Biochemist: An arginine on one of the target's loops is surrounded by aromatic, aliphatic and acidic side chains from our 65-residue minibinder. The target is the glycine cleavage system H protein from Planctomycetota.

Target sequence: MGIDESQRFEFAMGDFTAEFPTDRSYAKNHMWALCVQPDRWRFGLTAYAVRLLQDVYFLDWLVEPDSPVAHRAHIGSIESKKAESDLFSPVQGNLVAVNDLALSDPAIINADCYGEGWLIEIAATDEFAKVLLDPDQYADHLITAWDVAQKTIKGQANT

Starting binder: QRRRRRRGGDDEDREERLRAALYMAIQILMYLSDDDDDDGNEEEQKEMRERTRRQLKEVKNELNQ

Modelled complex:
């Protein structure tokens, strides 16, 4: 499932321009969130996270479907040619599915991060989904996240 | 004996990986350090923050060498 004809917003990461659909919500851990049924949310990585990782080749889940997950619980890891990263639950709820295609062919995360490259689905009530950001809020979060990252990298030379 | 540093390409790959590791560690620390959210798994988050801070320090040290 690709991105529909809805408008997108952009964010510059140096010379790279990342795009973000406006038809969904977002989490501060740089996952997008799409409500696919009442109280059922699909998550995948945004173009920001994918740009930081680049060539993904491995995905590993520490949790199984039909399990409870807490907000910001450590739920798995992802590896790319450049880096590896732990993954954390974007919401409290129950894990209901993992994307078997992404497990067997992680390159789909690079190829179609907003569509077929989704990662997990979590059952979460409106109460638990309140931590999610709308597109405008995520755009503001990106400004802060990128600024902190660049300042931290610029500052490490003082050791 | 042989010199270890022979090609600029290996140095560029190393710097790219270290920079990517910095970006990933920074985003994890930002996410796990957001005090505006109360989610009830504070002990695990504290352990993950401490692990990520160590990773960040190690990567910073390697970039300075």
């Amino acid at each position: 499932m690709g991105i529909d004809e809805s408008q997108r917003f952009e964010f510059a990461m140096g010379d790279f321009t990342a795009e973000f659909p406006t038809d969904r919500s977002y989490a501060k851990n740089h996952m997008w969130a799409l409500c696919v049924q009442p109280d059922r949310w699909r998550f995948g990585l945004t173009a920001y996270a994918v740009r930081l990782l680049q060539d993904v080749y491995f995905l590993d889940w520490l949790v199984e479907p039909d399990s409870p997950v807490a907000h910001r619980a450590h739920i798995g890891s992802i590896e790319s040619k450049k880096a590896e990263s732990d993954l954390f639950s974007p919401v409290q709820g129950n894990l209901v599915a993992v994307n078997d295609l992404a497990l067997s062919d992680p390159a789909i995360i690079n190829a179609d991060c907003y569509g077929e490259g989704w990662l997990i689905e979590i059952a979460a009530t409106d109460e638990f989904a309140k931590v999610l950001l709308d597109p405008d809020q995520y755009a503001d979060h990106l400004i802060t996240a990128w600024d902190v990252a660049q300042k931290t990298i610029k500052g490490q030379a003082n050791t | 004996q042989r010199r270890r540093r022979r090609r600029g390409g290996d140095d560029e790959d190393r710097e790219e990986r270290l920079r990517a590791a910095l970006y990933m560690a920074i985003q994890i620390l930002m996410y796990l350090s957001d005090d505006d959210d109360d989610d009830g798994n504070e002990e695990e988050q504290k352990e993950m923050r401490e692990r990520t801070r160590r990773q960040l320090k190690e990567v910073k040290n390697e970039l300075n060498q």

Structural biologist: All the structures and binding outcomes we discuss are computed, not measured. Each variant is built on the current lead, which changes only when a variant beats it.

Biochemist: Binder Asp34 forms a salt bridge with target Lys28, and binder Met48 lies against target His74, Asp86 and Phe88. What affinity change is expected for D34Y/M48Y?

Structural biologist: A decrease. Binder Tyr34 rests on target Lys28 and His141, while binder Tyr48 hydrogen-bonds to target His74 but leaves Asp86. Nearby hydrogen bonds disappear, so the rings may crowd this patch.

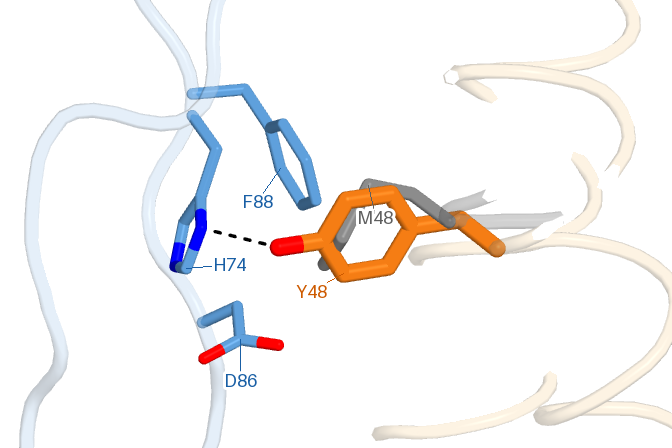
M48Y beside target His74, Asp86 and Phe88, with the old side chain gray, the new one orange and target residues blue. These views use one predicted model apiece and draw its polar contacts as dashes; the discussion ignores those that don't recur across predictions.

Biochemist: Binder Ile28 and Tyr31 share target Phe88, and the tyrosine hydrogen-bonds to target His71 and the Ser89 backbone. Is I28R/Y31F neutral?

Structural biologist: No, it's predicted to be detrimental. Binder Arg28 bonds to target Ser85, but phenylalanine lacks the hydroxyl for the His71 and Ser89 bonds, a plausible cost.

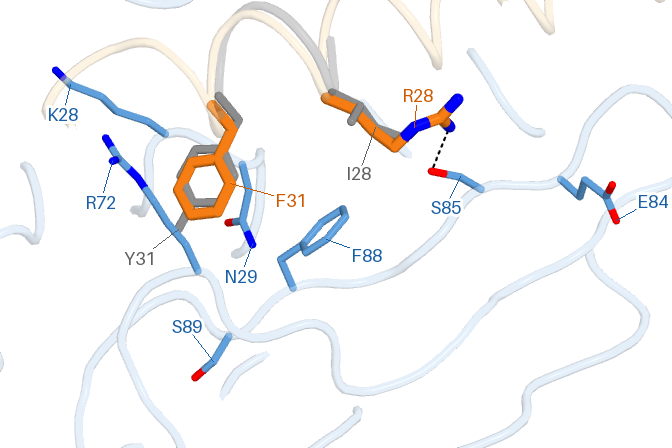
I28R/Y31F with target Arg72, Ser85, Phe88 and Ser89.

Biochemist: Binder Arg17 touches target Lys82, and binder Tyr23 nestles among target Leu52, Trp146, Ala149 and Ile153. Does R17K/Y23A outperform the current lead?

Structural biologist: No, it's modelled to underperform. Lysine keeps the contact, but alanine hardly reaches that hydrophobic patch, probably leaving it unfilled.

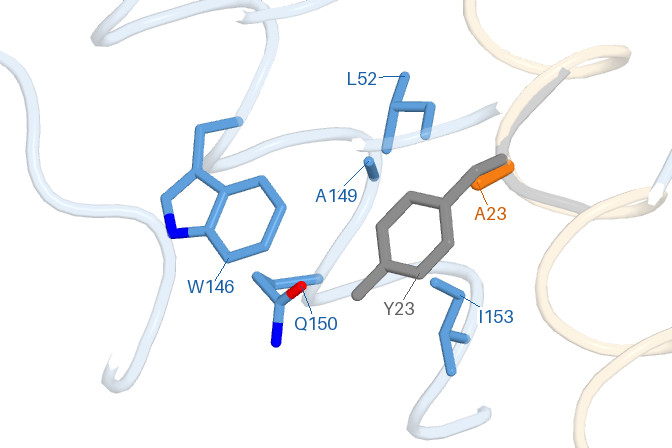
Y23A with target Leu52, Trp146, Ala149 and Ile153.

Biochemist: Binder Leu32 sits against target Arg72 and Phe88, near binder Asp34's salt bridge. How should L32M/D34Q change affinity?

Structural biologist: A large drop is predicted. Methionine keeps both neighbours and glutamine hydrogen-bonds to target Lys28, so the contacts don't explain its size.

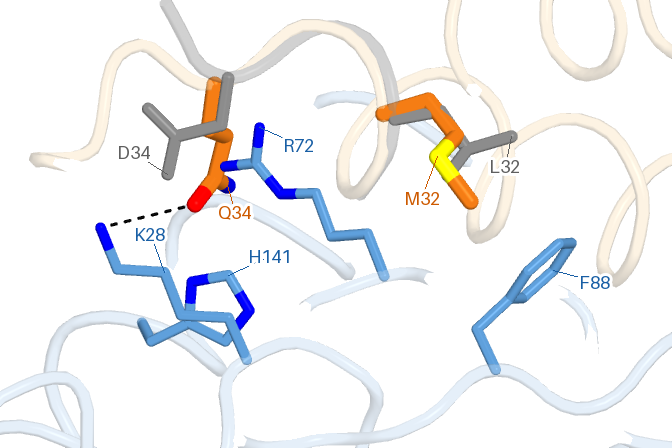
L32M/D34Q with target Lys28, Arg72 and Phe88.

Biochemist: Binder Ile26 meets target Ala149, Thr152 and Ile153, and binder Glu44 bonds to target His74's backbone. Is I26M/E44H neutral?

Structural biologist: No, computed binding weakens. Histidine keeps the backbone bond, but methionine retains only target Thr152. Branched isoleucine may fit that helix better.

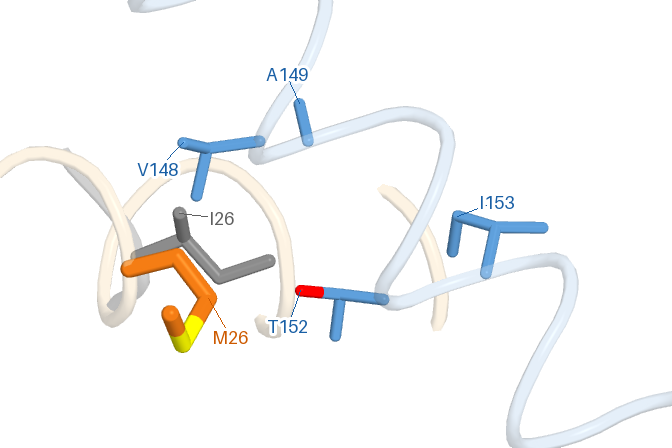
I26M with target Ala149, Thr152 and Ile153.

Biochemist: Binder Ala21 grazes target Ala83, and binder Tyr23 fills the hydrophobic patch. Does A21N/Y23L beat the current lead?

Structural biologist: No, they're predicted to be on par, so the lead stays. Leucine loses target Trp146, while asparagine bonds to the backbones of target Lys82 and Glu84. Loss and gain may cancel.

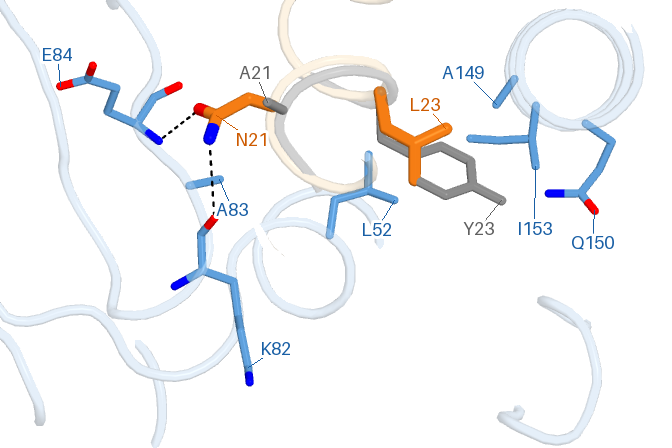
A21N/Y23L with target Leu52, Lys82, Glu84 and Ile153.

Biochemist: At those same positions, what is expected of A21D/Y23H?

Structural biologist: A large decrease in predicted affinity, with no reliable binding arrangement. Histidine may be too polar for the patch, or aspartate unwelcome near target Glu84.

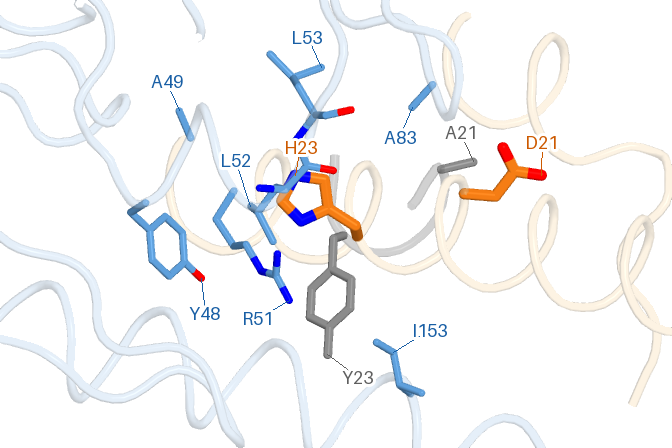
A21D/Y23H laid onto the earlier design's pose, with target Leu52, Ala83 and Ile153.

Biochemist: Binder Lys60 touches target Gln156, and binder Asp34 pairs with target Lys28. Is D34A/K60F neutral?

Structural biologist: No, it's predicted to be beneficial, and becomes the current lead. The salt bridge goes, but binder Phe60 covers target Ile153 as well as Gln156. Added hydrophobic burial may help, though neither substitution is isolated.

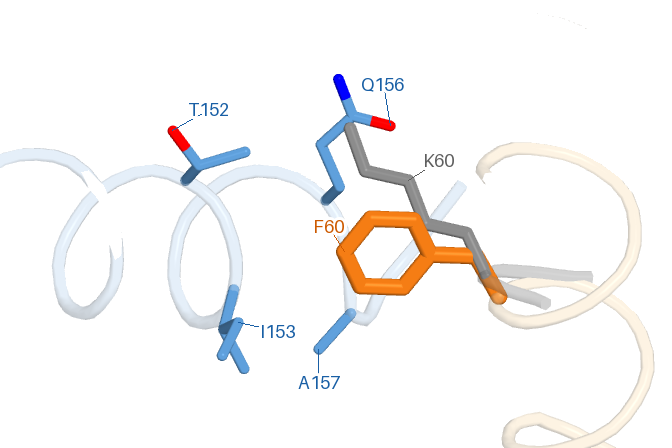
K60F with target Ile153 and Gln156.

Biochemist: Binder Glu44 holds target His74's backbone, and binder Arg51 pairs with target Asp86. Does E44M/R51K outperform the new lead?

Structural biologist: No, it underperforms in the prediction. Lysine preserves the salt bridge, while methionine merely touches target Ala73, so the missing backbone bond is the likelier cause.

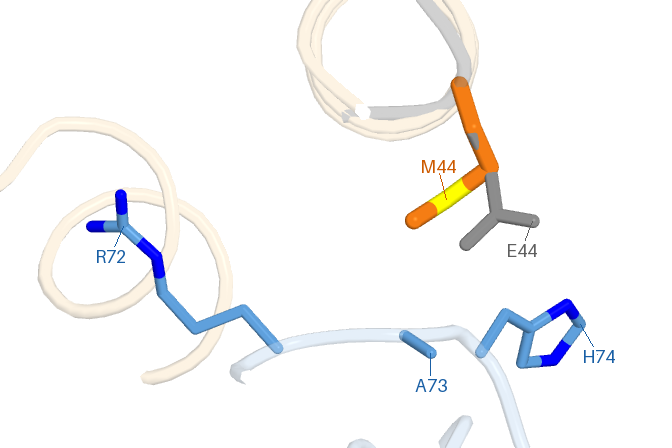
E44M with target Arg72, Ala73 and His74.

Biochemist: In this lead, binder Gln27 hydrogen-bonds to target His30 and Tyr48, and binder Glu44 keeps its backbone bond. What is expected for Q27Y/E44R?

Structural biologist: Much weaker predicted binding, without a trustworthy placement. The larger side chains may not fit, but there are no dependable contacts to check.

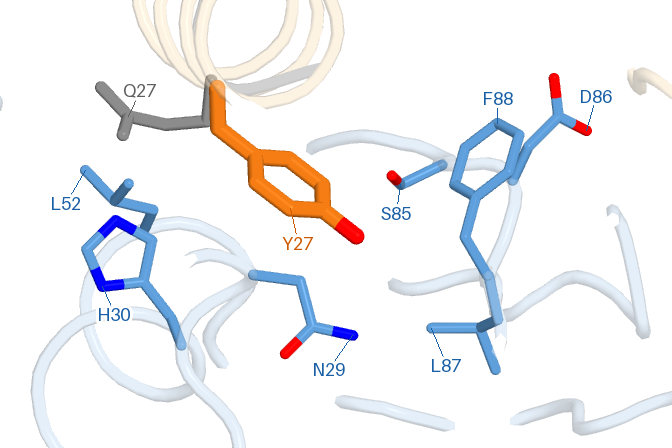
Q27Y with target His30, Leu52 and Phe88.

Biochemist: Is A21I/M48F neutral, given binder Ala21 near target Ala83 and binder Met48 on target His74, Asp86 and Phe88?

Structural biologist: No, it's modelled as detrimental. Isoleucine reaches target Ala83 and phenylalanine keeps methionine's partners, so the contacts offer no explanation.

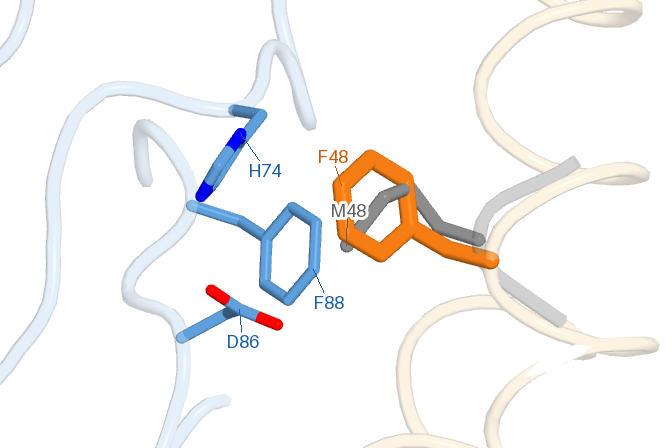
M48F with target His74, Asp86 and Phe88.

Biochemist: Binder Ile26 lies along the target helix, and binder Gln45 leans on target Arg72. Does I26M/Q45A beat the current lead?

Structural biologist: No, predicted binding falls far short. Methionine only brushes target Val148 and Thr152, and alanine scarcely reaches Arg72. Both patches probably loosen.

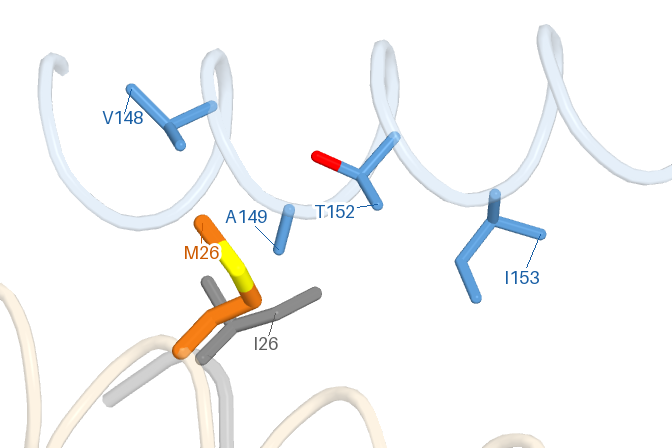
I26M with target Val148, Ala149, Thr152 and Ile153.

Biochemist: Binder Tyr31 and Leu32 both contact target Arg72 and Phe88. What affinity change should Y31F/L32M bring?

Structural biologist: A large computed decrease, and the complex becomes uncertain. Losing the hydroxyl may contribute, but each substitution has already appeared in a weaker variant.

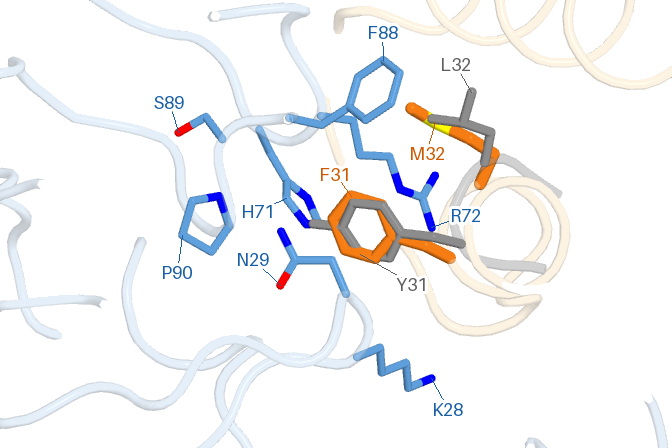
Y31F/L32M with target His71, Arg72, Phe88 and Ser89.

Biochemist: Binder Tyr23 now also hydrogen-bonds to target Gln150, while binder Glu44 holds target His74. Is Y23L/E44R neutral?

Structural biologist: No, it's predicted to be strongly detrimental. Leucine misses target Trp146 and Gln150, arginine loses the backbone bond, and the binder's loop loses bonds to target His71. Leucine is tolerated alongside A21N, which casts suspicion on arginine, unless that asparagine compensates.

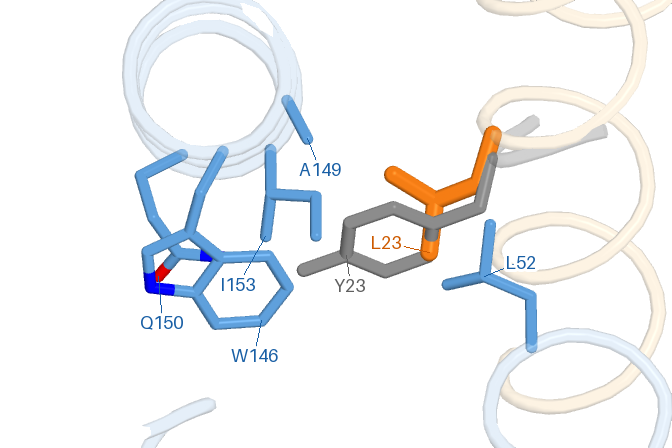
Y23L with target Leu52, Trp146 and Gln150.

Biochemist: Binder Ile28 touches target Phe88, and binder Arg51 pairs with target Asp86. Does I28L/R51M outperform the current lead?

Structural biologist: No, it's modelled to underperform badly. Leucine still meets target Phe88, but binder Tyr31 slips off that ring, and methionine cannot form the salt bridge. Either loss could matter.

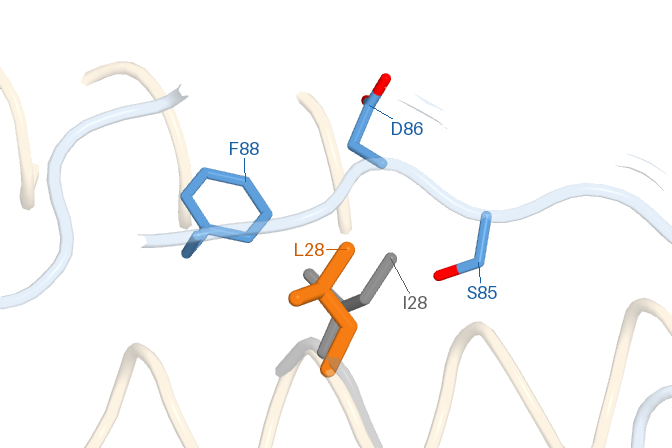
I28L with target Ser85, Asp86 and Phe88.

Biochemist: Binder Ala20 sits against target Lys82, and binder Asp39 bonds to target His71 and Arg72. What is expected of A20E/D39F?

Structural biologist: A steep fall in predicted affinity, with no convincing docked position. Glutamate may crowd a tight spot, or phenylalanine may suit the polar loop poorly.

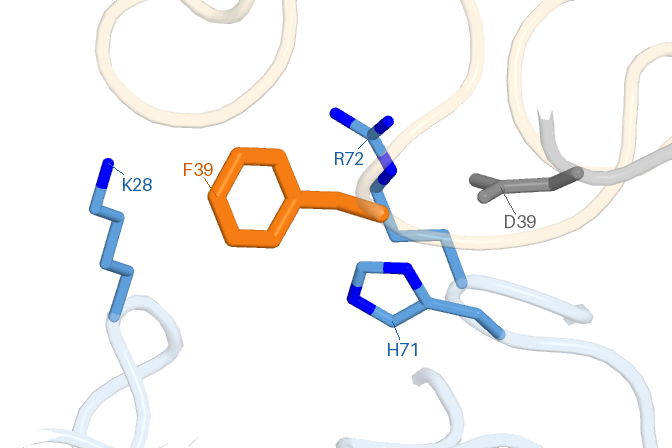
D39F laid onto the earlier design's pose, with target Lys28, His71 and Arg72.

Biochemist: Binder Arg17 rests on target Lys82, and binder Leu32 on target Arg72 and Phe88. Is R17N/L32T neutral?

Structural biologist: No, computed binding is far worse, and the binder's placement is unresolved. Both replacements are shorter and less favorable in helices, which might undermine the packing.

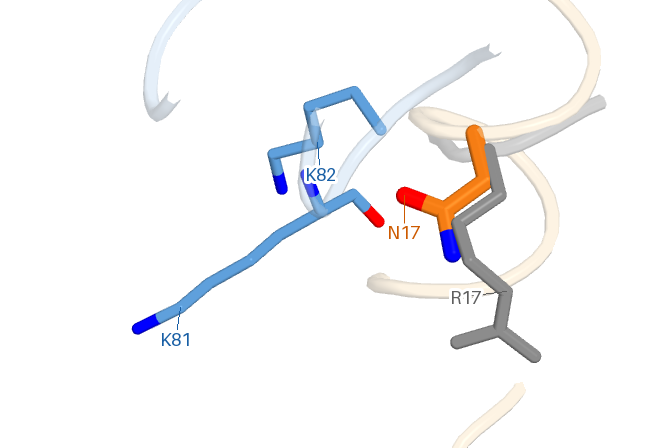
R17N with target Lys81 and Lys82.

Biochemist: Binder Gln27 bonds to target His30 and Tyr48, and binder Arg51 to target Asp86. Does Q27H/R51K beat the current lead?

Structural biologist: Yes, it's predicted to outperform it, and both substitutions carry forward. Histidine gives up target His30, keeps the Tyr48 bond and adds packing against Ala145, while lysine maintains the salt bridge. The compact ring may fit better, though the credit can't be divided.

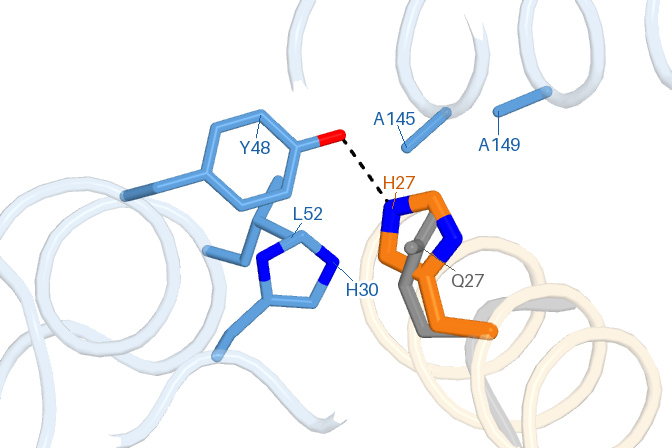
Q27H with target His30, Tyr48 and Ala145.

Biochemist: Binder Arg5 has no lasting target contact, while binder Tyr31 bonds to target His71 and Ser89. What change is expected for R5L/Y31F?

Structural biologist: A large decrease in modelled affinity, with no well-defined complex. Every variant containing Y31F fares worse, which implicates the hydroxyl, although it is never removed alone.

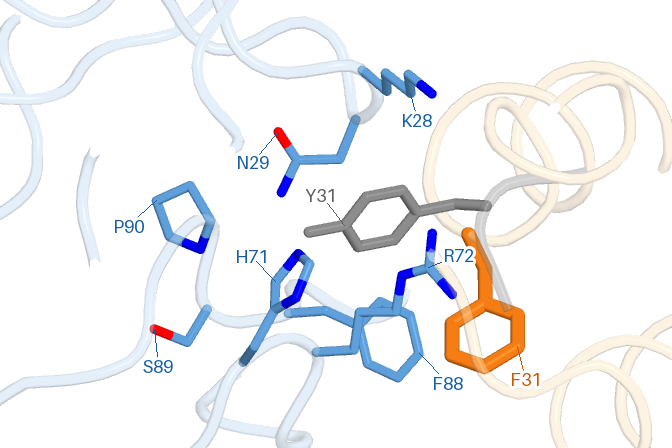
Y31F with target His71, Arg72, Phe88 and Ser89.

Biochemist: Which design is best overall?

Structural biologist: The one carrying Q27H/D34A/R51K/K60F. It is predicted to bind far better than the start, with a confidently modelled interface.

Final binder: QRRRRRRGGDDEDREERLRAALYMAIHILMYLSADDDDDGNEEEQKEMREKTRRQLKEVFNELNQ

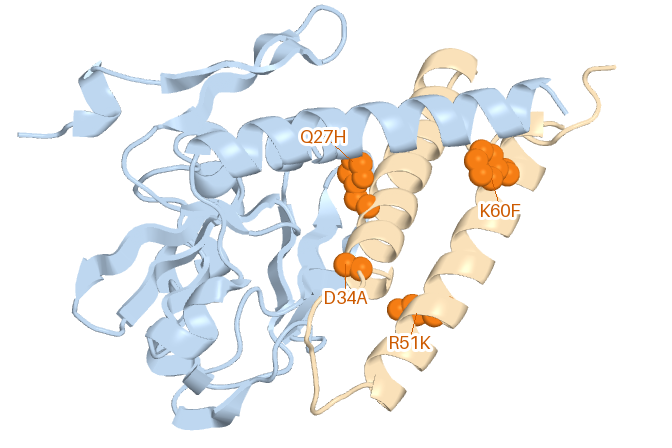
The final complex, with the target pale blue, the binder pale orange and the Q27H/D34A/R51K/K60F side chains as orange spheres.

Biochemist: So what does this target want from a binder?

Structural biologist: The predictions favor hydrophobic cover over target Leu52 and the helix around Ile153, supplied by binder Tyr23, Met24, branched Ile26 and Phe60. Beside these, a compact hydrogen-bonding ring at binder position 27 suits target Tyr48.

Around target Arg72 and Phe88, they favor binder Tyr31 with its hydroxyl, supported by aliphatic Ile28, Leu32 and Met48. At the polar edge, they favor binder Glu44 for target His74's backbone, binder Gln45 against target Arg72, and a positive charge at binder position 51 for target Asp86. Binder position 34 can be small and do without its salt bridge.

They disfavor alanine or histidine at binder position 23, methionine at 26 or 32, phenylalanine at 31, aromatic rings at 48, and replacing Glu44. Because the substitutions all come in pairs, each single-position preference remains an inference.